The target was the ribosome assembly RNA-binding protein YhbY from a Bacillota bacterium.

Target sequence: MLSSKARSYLRMMGNELEPVVYIGREGVSEAIISQADGVLETRELVKVRLLPDKGLTARAIAEILAGATGADIVQVVGNNFLLFRASVKKPRIELPAD

Starting nanobody, numbered sequentially along the chain: DVQLVESGGGLVQAGGSLGLSCAASGTISDRDILGWYRQAPGKQREMVATSLSEDTTFYADSAKGRFTISRDNAKNTVYLQMNSLKPEDTAVYYCNYIKPRTRSPPRDYWGQGTQVTVSS

In silico complex, binder last:
């Protein structure tokens, strides 16, 4: 679980990111889970965008995808959310000490 | 591996109720993500309800207030109680089971589906 300090640091980094995972009407599909799992390992901090006209909230989708991938939710704003999971192979993002 | 067996589908008149169940062949843990999806003819499959844990559930707007997902981890079963059914609820209903990532990648399992038909 991320500390408040770590979460704030990651939010600041995430402000400049472009979405790399897009979620459509199907919601959290096998393909989406697999894509998100892979990009979390390579990028650690990942912005996800929900396409318009969905019946589920961005928060609901974020909770499901974060649960499936073992990521932390850094932020949910509008139809975007930010996930973080430290890479096992090549950690890149150094979180501030508590 | 997990196999999923749905039951409880059938024909029901509008305004009626139907309870679906989905038995998993393996143990369901508190971290496992259980859900119900549906697919009507000519439409994409859509999420209906998801249980993240015994206490955390999410519903599509079309299901809120009428459908209730629940889970019984001791019985390795997820349920969908559907009340106040409408013809628009006619679809094949699929249960979905996600084993979250641990050291291994996440795994996603689907049942074969059960037909729900709501007549006017």

Nothing here was measured experimentally; all structures and binding effects are computational predictions.

The first mutant, I33Q in the binder's CDR1, was predicted to bind far worse than the starting design. The isoleucine had rested against G67 and A68 on a target helix, and with glutamine the model found no reliable placement for the binder. Such small residues leave a flat surface, which probably suited a hydrophobic side chain better than an amide needing hydrogen-bond partners.

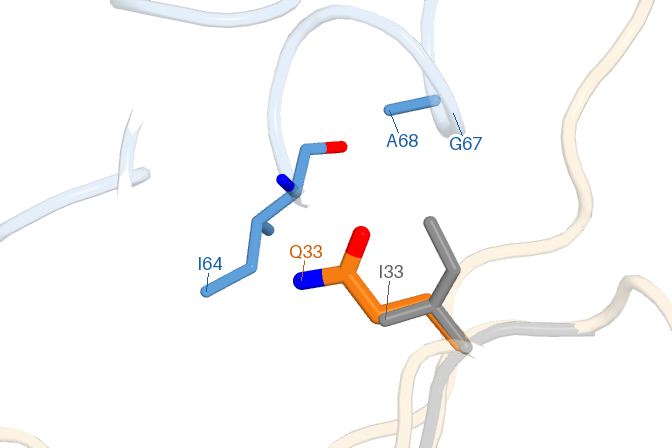
I33Q laid onto the earlier pose near target I64, G67 and A68, with the old side chain gray, the new one orange and target residues blue. In every panel, a dashed line is a polar contact in that particular model; the text counts only contacts that most of the models share.

The CDR3 replacement I98L was predicted to be roughly neutral. Leucine kept the isoleucine's contact with target I33 and also reached target A68. Either aliphatic shape seemed to fit, but the added contact brought no clear gain, and I98 stayed.

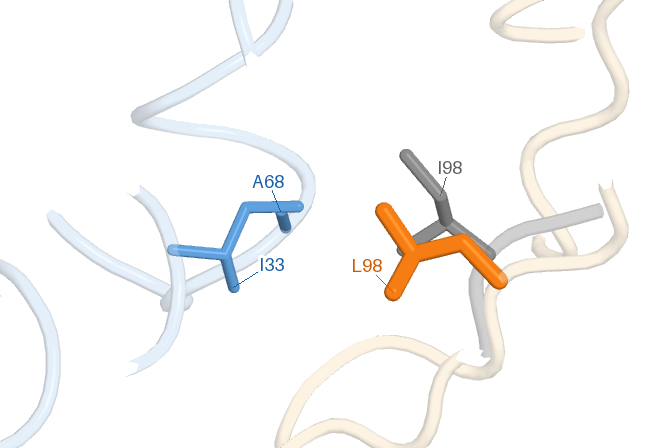
I98L beside target I33 and A68.

With F58L/D108E, computed binding went down sharply. F58 in CDR2 had covered target A60, E63 and I64, while D108 in CDR3 had sat against the similarly charged target E30. The mutant could not be placed with confidence. Leucine offered less surface than the ring and glutamate kept the negative charge, but their effects could not be separated.

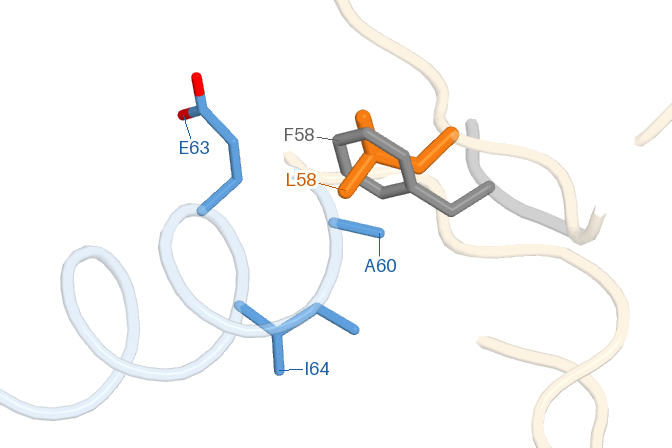
F58L beside target A60, E63 and I64.

The CDR2 mutant T50I/Y59M was much less likely to bind, by the model. T50 had lain against target I64, and Y59 had only grazed target L56. No dependable complex emerged. The larger isoleucine may have crowded the target helix, although it was not tested alone.

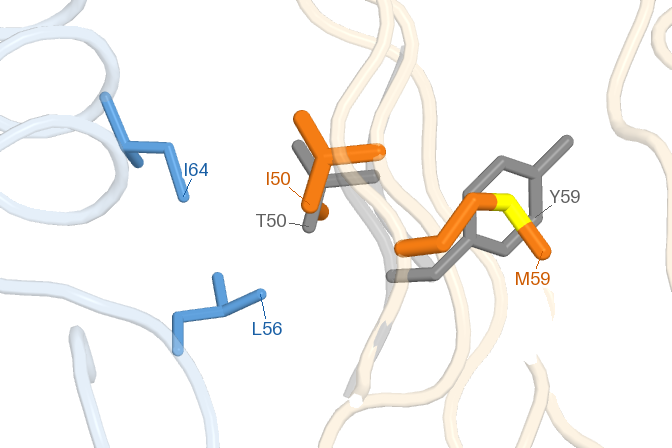
T50I/Y59M with target L56 and I64.

Predicted affinity was far lower for I33N in CDR1. The isoleucine's fit against target G67 and A68 gave way to an uncertain binding arrangement. Asparagine is shorter than glutamine yet fared similarly, suggesting that lost hydrophobic packing mattered more than the amide's reach.

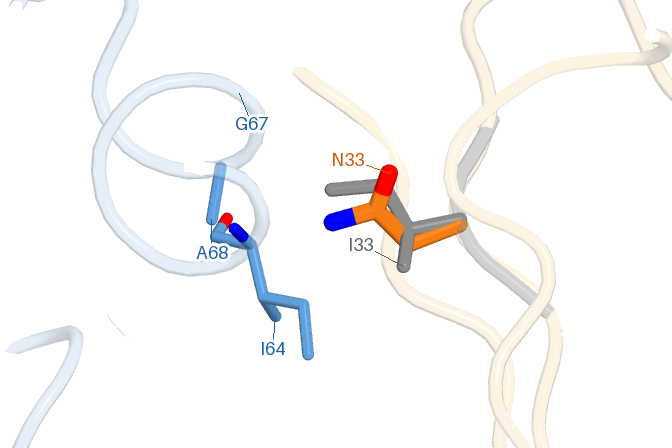
I33N laid onto the earlier pose, with target I64, G67 and A68.

L52F/Y59L, both in CDR2, was predicted to be strongly deleterious. L52 had nestled against target E63 and I64, whereas Y59 had hardly met target L56. The model did not settle on a pose. A rigid ring may have been too bulky at position 52, but the accompanying replacement could also have contributed.

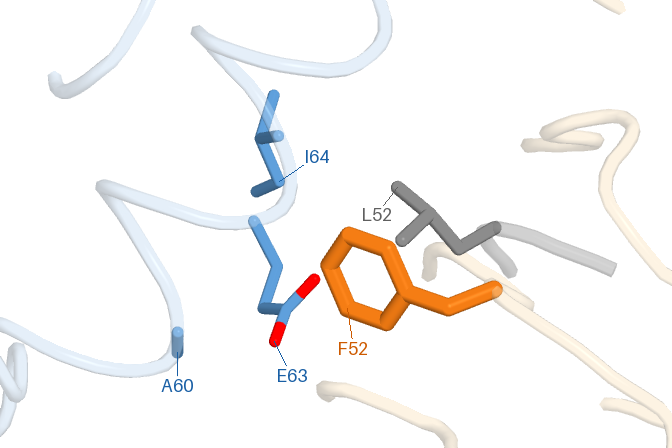
L52F near target A60, E63 and I64.

The CDR2 mutant T56R was predicted to bind better. Threonine had made no lasting contact with the target, whereas arginine formed a salt bridge with target E63. The long, positive side chain apparently reached an acid beside the existing packing of binder L52 and F58. This mutant became the best design so far, and T56R was carried forward.

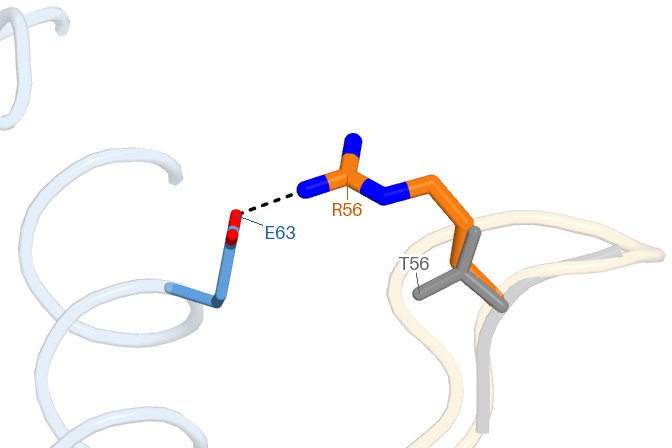
T56R with target E63.

On that background, L52Y/P100R sent computed binding far down. L52 in CDR2 had contacted target E63, and P100 in CDR3 had rested on target A68; the new contacts could not be reliably modelled. Both replacements added bulk and polarity, and losing proline may have loosened the loop, so either could have been responsible.

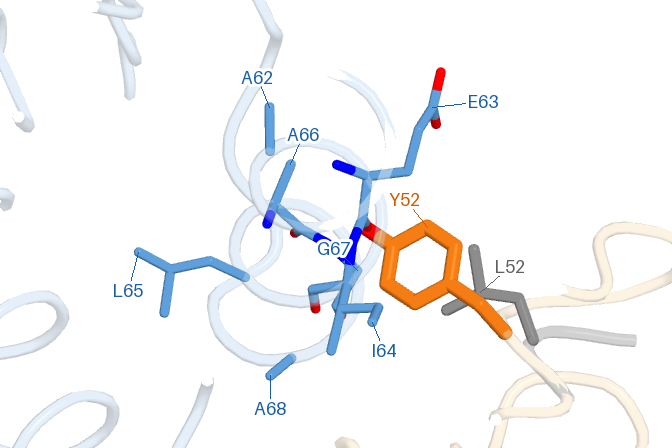
L52Y laid onto the earlier pose, along target residues A62 to A68.

For R56K/P100S, predicted affinity was much lower than for the best design so far. R56 in CDR2 had paired with target E63 and P100 in CDR3 had touched target A68, but the mutant had no trustworthy pose. Lysine kept the charge without arginine's broad hydrogen-bonding group, while serine lacked proline's rigid, nonpolar ring. Which mattered more remained unresolved.

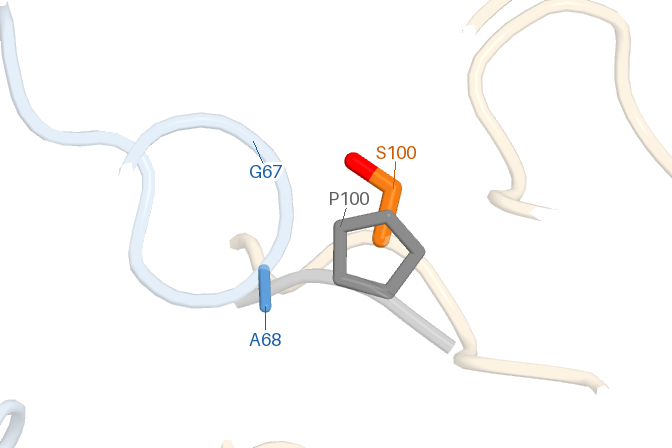
P100S near target G67 and A68.

F58K in CDR2 made the nanobody far less likely to bind, by the model. The ring had lain over target A60 and E63, and with lysine the binder's position became uncertain. Although lysine could in principle pair with that glutamate, this site appeared to need a broad nonpolar face more than another positive charge.

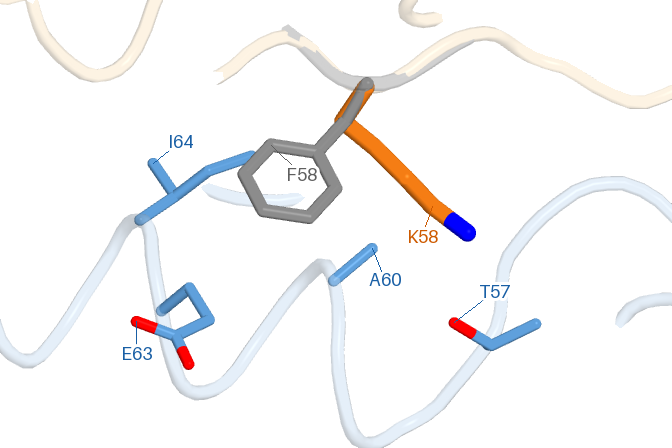
F58K laid onto the earlier pose, with target T57, A60, E63 and I64.

The CDR3 replacement P106K was predicted to be strongly deleterious. Proline had contacted target I33 and D37, whereas lysine lay against target E30 and formed a salt bridge with it. The pose shifted, moving binder D108 away from that acid but also separating binder I98 from target I33 and removing the packing of binder R101 against target D37. The lost packing probably outweighed the more favorable charges.

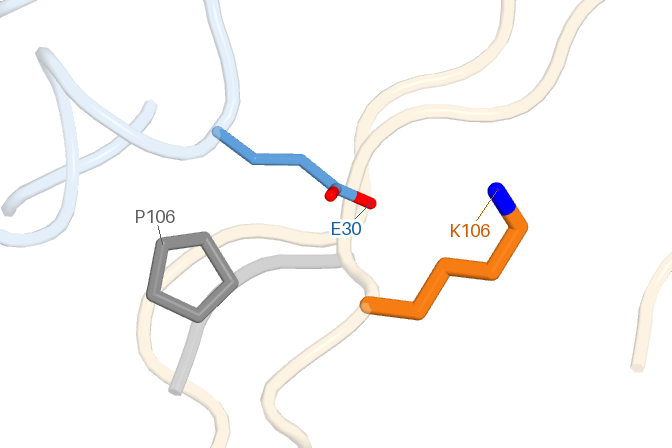
P106K near target E30, with the old binder laid onto the new pose.

Computed binding went up with D108F in CDR3. Aspartate had held a negative charge against target E30, while phenylalanine spread over target S29, E30 and I33. The gain plausibly came from both relieving repulsion and covering more nonpolar surface. D108F joined T56R in the best design so far.

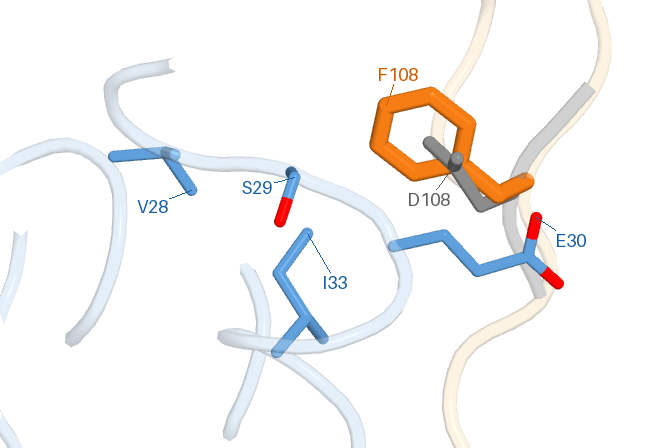
D108F with target V28, S29, E30 and I33.

Y59M/P106F had higher predicted affinity than that design. In CDR2, Y59 had brushed target G55 and L56, and methionine only skimmed L56. In CDR3, P106 had touched target I33 and D37, whereas phenylalanine lay along target E30, I33 and S34. A second ring on this helix seemed the likelier source of the gain, though it was not isolated. Both replacements were carried forward. The tolerance of M59 here also pointed tentatively to T50I as the trouble in T50I/Y59M.

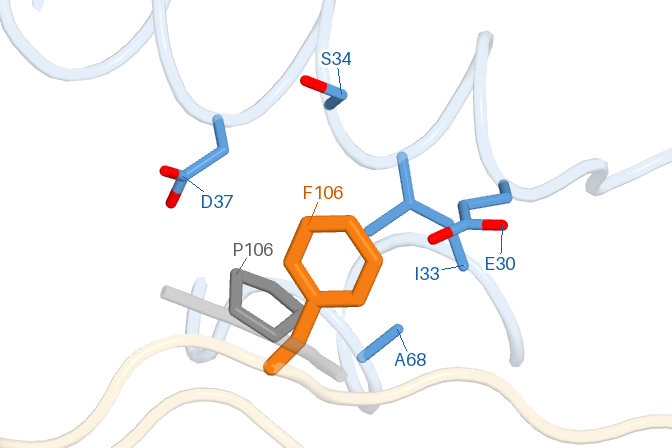
P106F with target E30, I33, S34, D37 and A68.

The mutant F58L/F106T was predicted to bind worse than the best design so far. In CDR2, leucine kept the ring's contacts with target A60 and E63 and added I64. In CDR3, threonine kept target I33 but traded E30 and S34 for A68, hydrogen-bonding to its backbone. In the binder's framework, Q44 gained contact with target R25, but Y37 lost its hydrogen bond to the backbone of target V28, and M47 left target L56. The new contacts apparently did not make up for the losses, and neither replacement could be blamed alone.

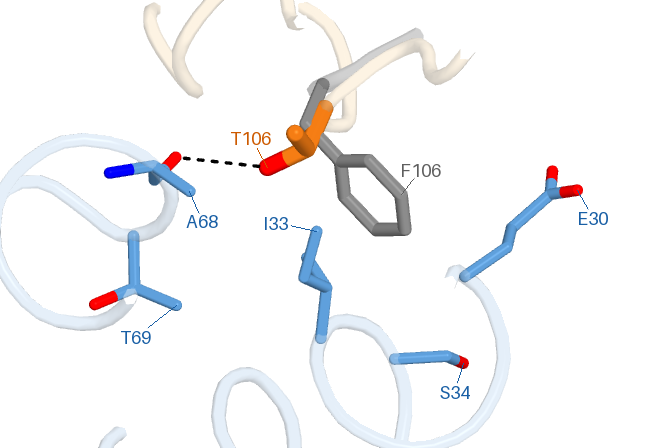
F106T with target E30, I33, S34, A68 and T69.

With I33G in CDR1, computed binding fell steeply. Glycine made no stable contact where isoleucine had covered target G67 and A68. Elsewhere, binder F58 gained target I64, and binder F106 exchanged target E30 for D37. Removing the side chain hurt as the amides had, supporting a need for hydrophobic bulk here.

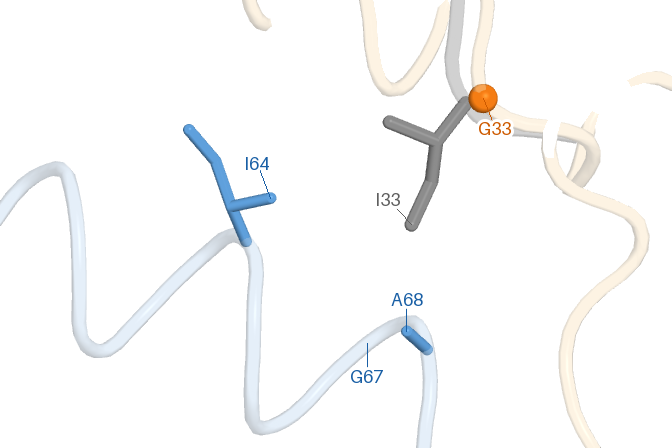
I33G near target I64, G67 and A68.

I33T/F106Y was predicted to bind far worse. In CDR1, threonine did not maintain the isoleucine's contacts with target G67 and A68. In CDR3, tyrosine kept target I33 and S34, exchanged E30 for D37 and hydrogen-bonded to the backbone of S34. The other replacements of binder I33 made threonine the likelier cause, but tyrosine's own effect remained unknown.

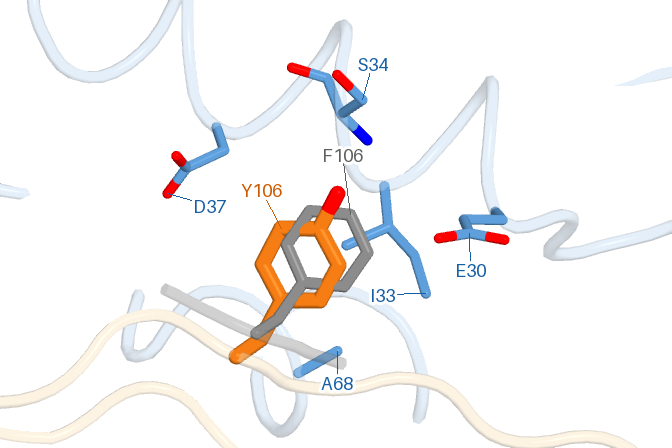
F106Y with target E30, I33, S34, D37 and A68.

The best design overall was T56R/Y59M/P106F/D108F. It had a confidently modelled interface and was predicted to bind far better than the starting nanobody.

Final sequence: DVQLVESGGGLVQAGGSLGLSCAASGTISDRDILGWYRQAPGKQREMVATSLSEDRTFMADSAKGRFTISRDNAKNTVYLQMNSLKPEDTAVYYCNYIKPRTRSPFRFYWGQGTQVTVSS

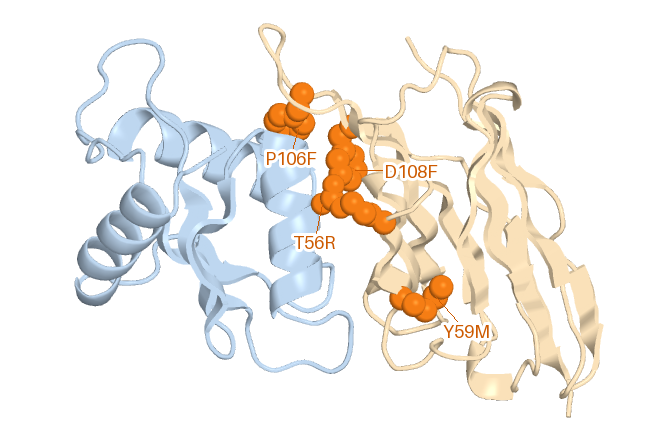
The final complex, with the target pale blue, the binder pale orange and the side chains of T56R/Y59M/P106F/D108F as orange spheres.

The predictions favored nonpolar coverage of two target helices. Along target A60 to A68, this meant isoleucine at binder position 33 and phenylalanine at 58, with arginine at 56 reaching target E63. Binder T50, L52 and P100 also lined this helix and seemed worth keeping, although they were changed only in double mutants. Around target I33, the model favored an aliphatic side chain at binder position 98 and phenylalanine at 108, and probably at 106 too. Binder R101 and R45 formed salt bridges with target D37 and E26, respectively, and binder Y37 and M47 met target loops, but none of these was varied.

The predictions argued against polar or tiny residues at binder position 33, an acid facing target E30, and possibly aromatic bulk at binder position 52. Added positive charge was favored where the original residue had no stable contact, but disfavored where lysine displaced a packing side chain, as at binder positions 58 and 106.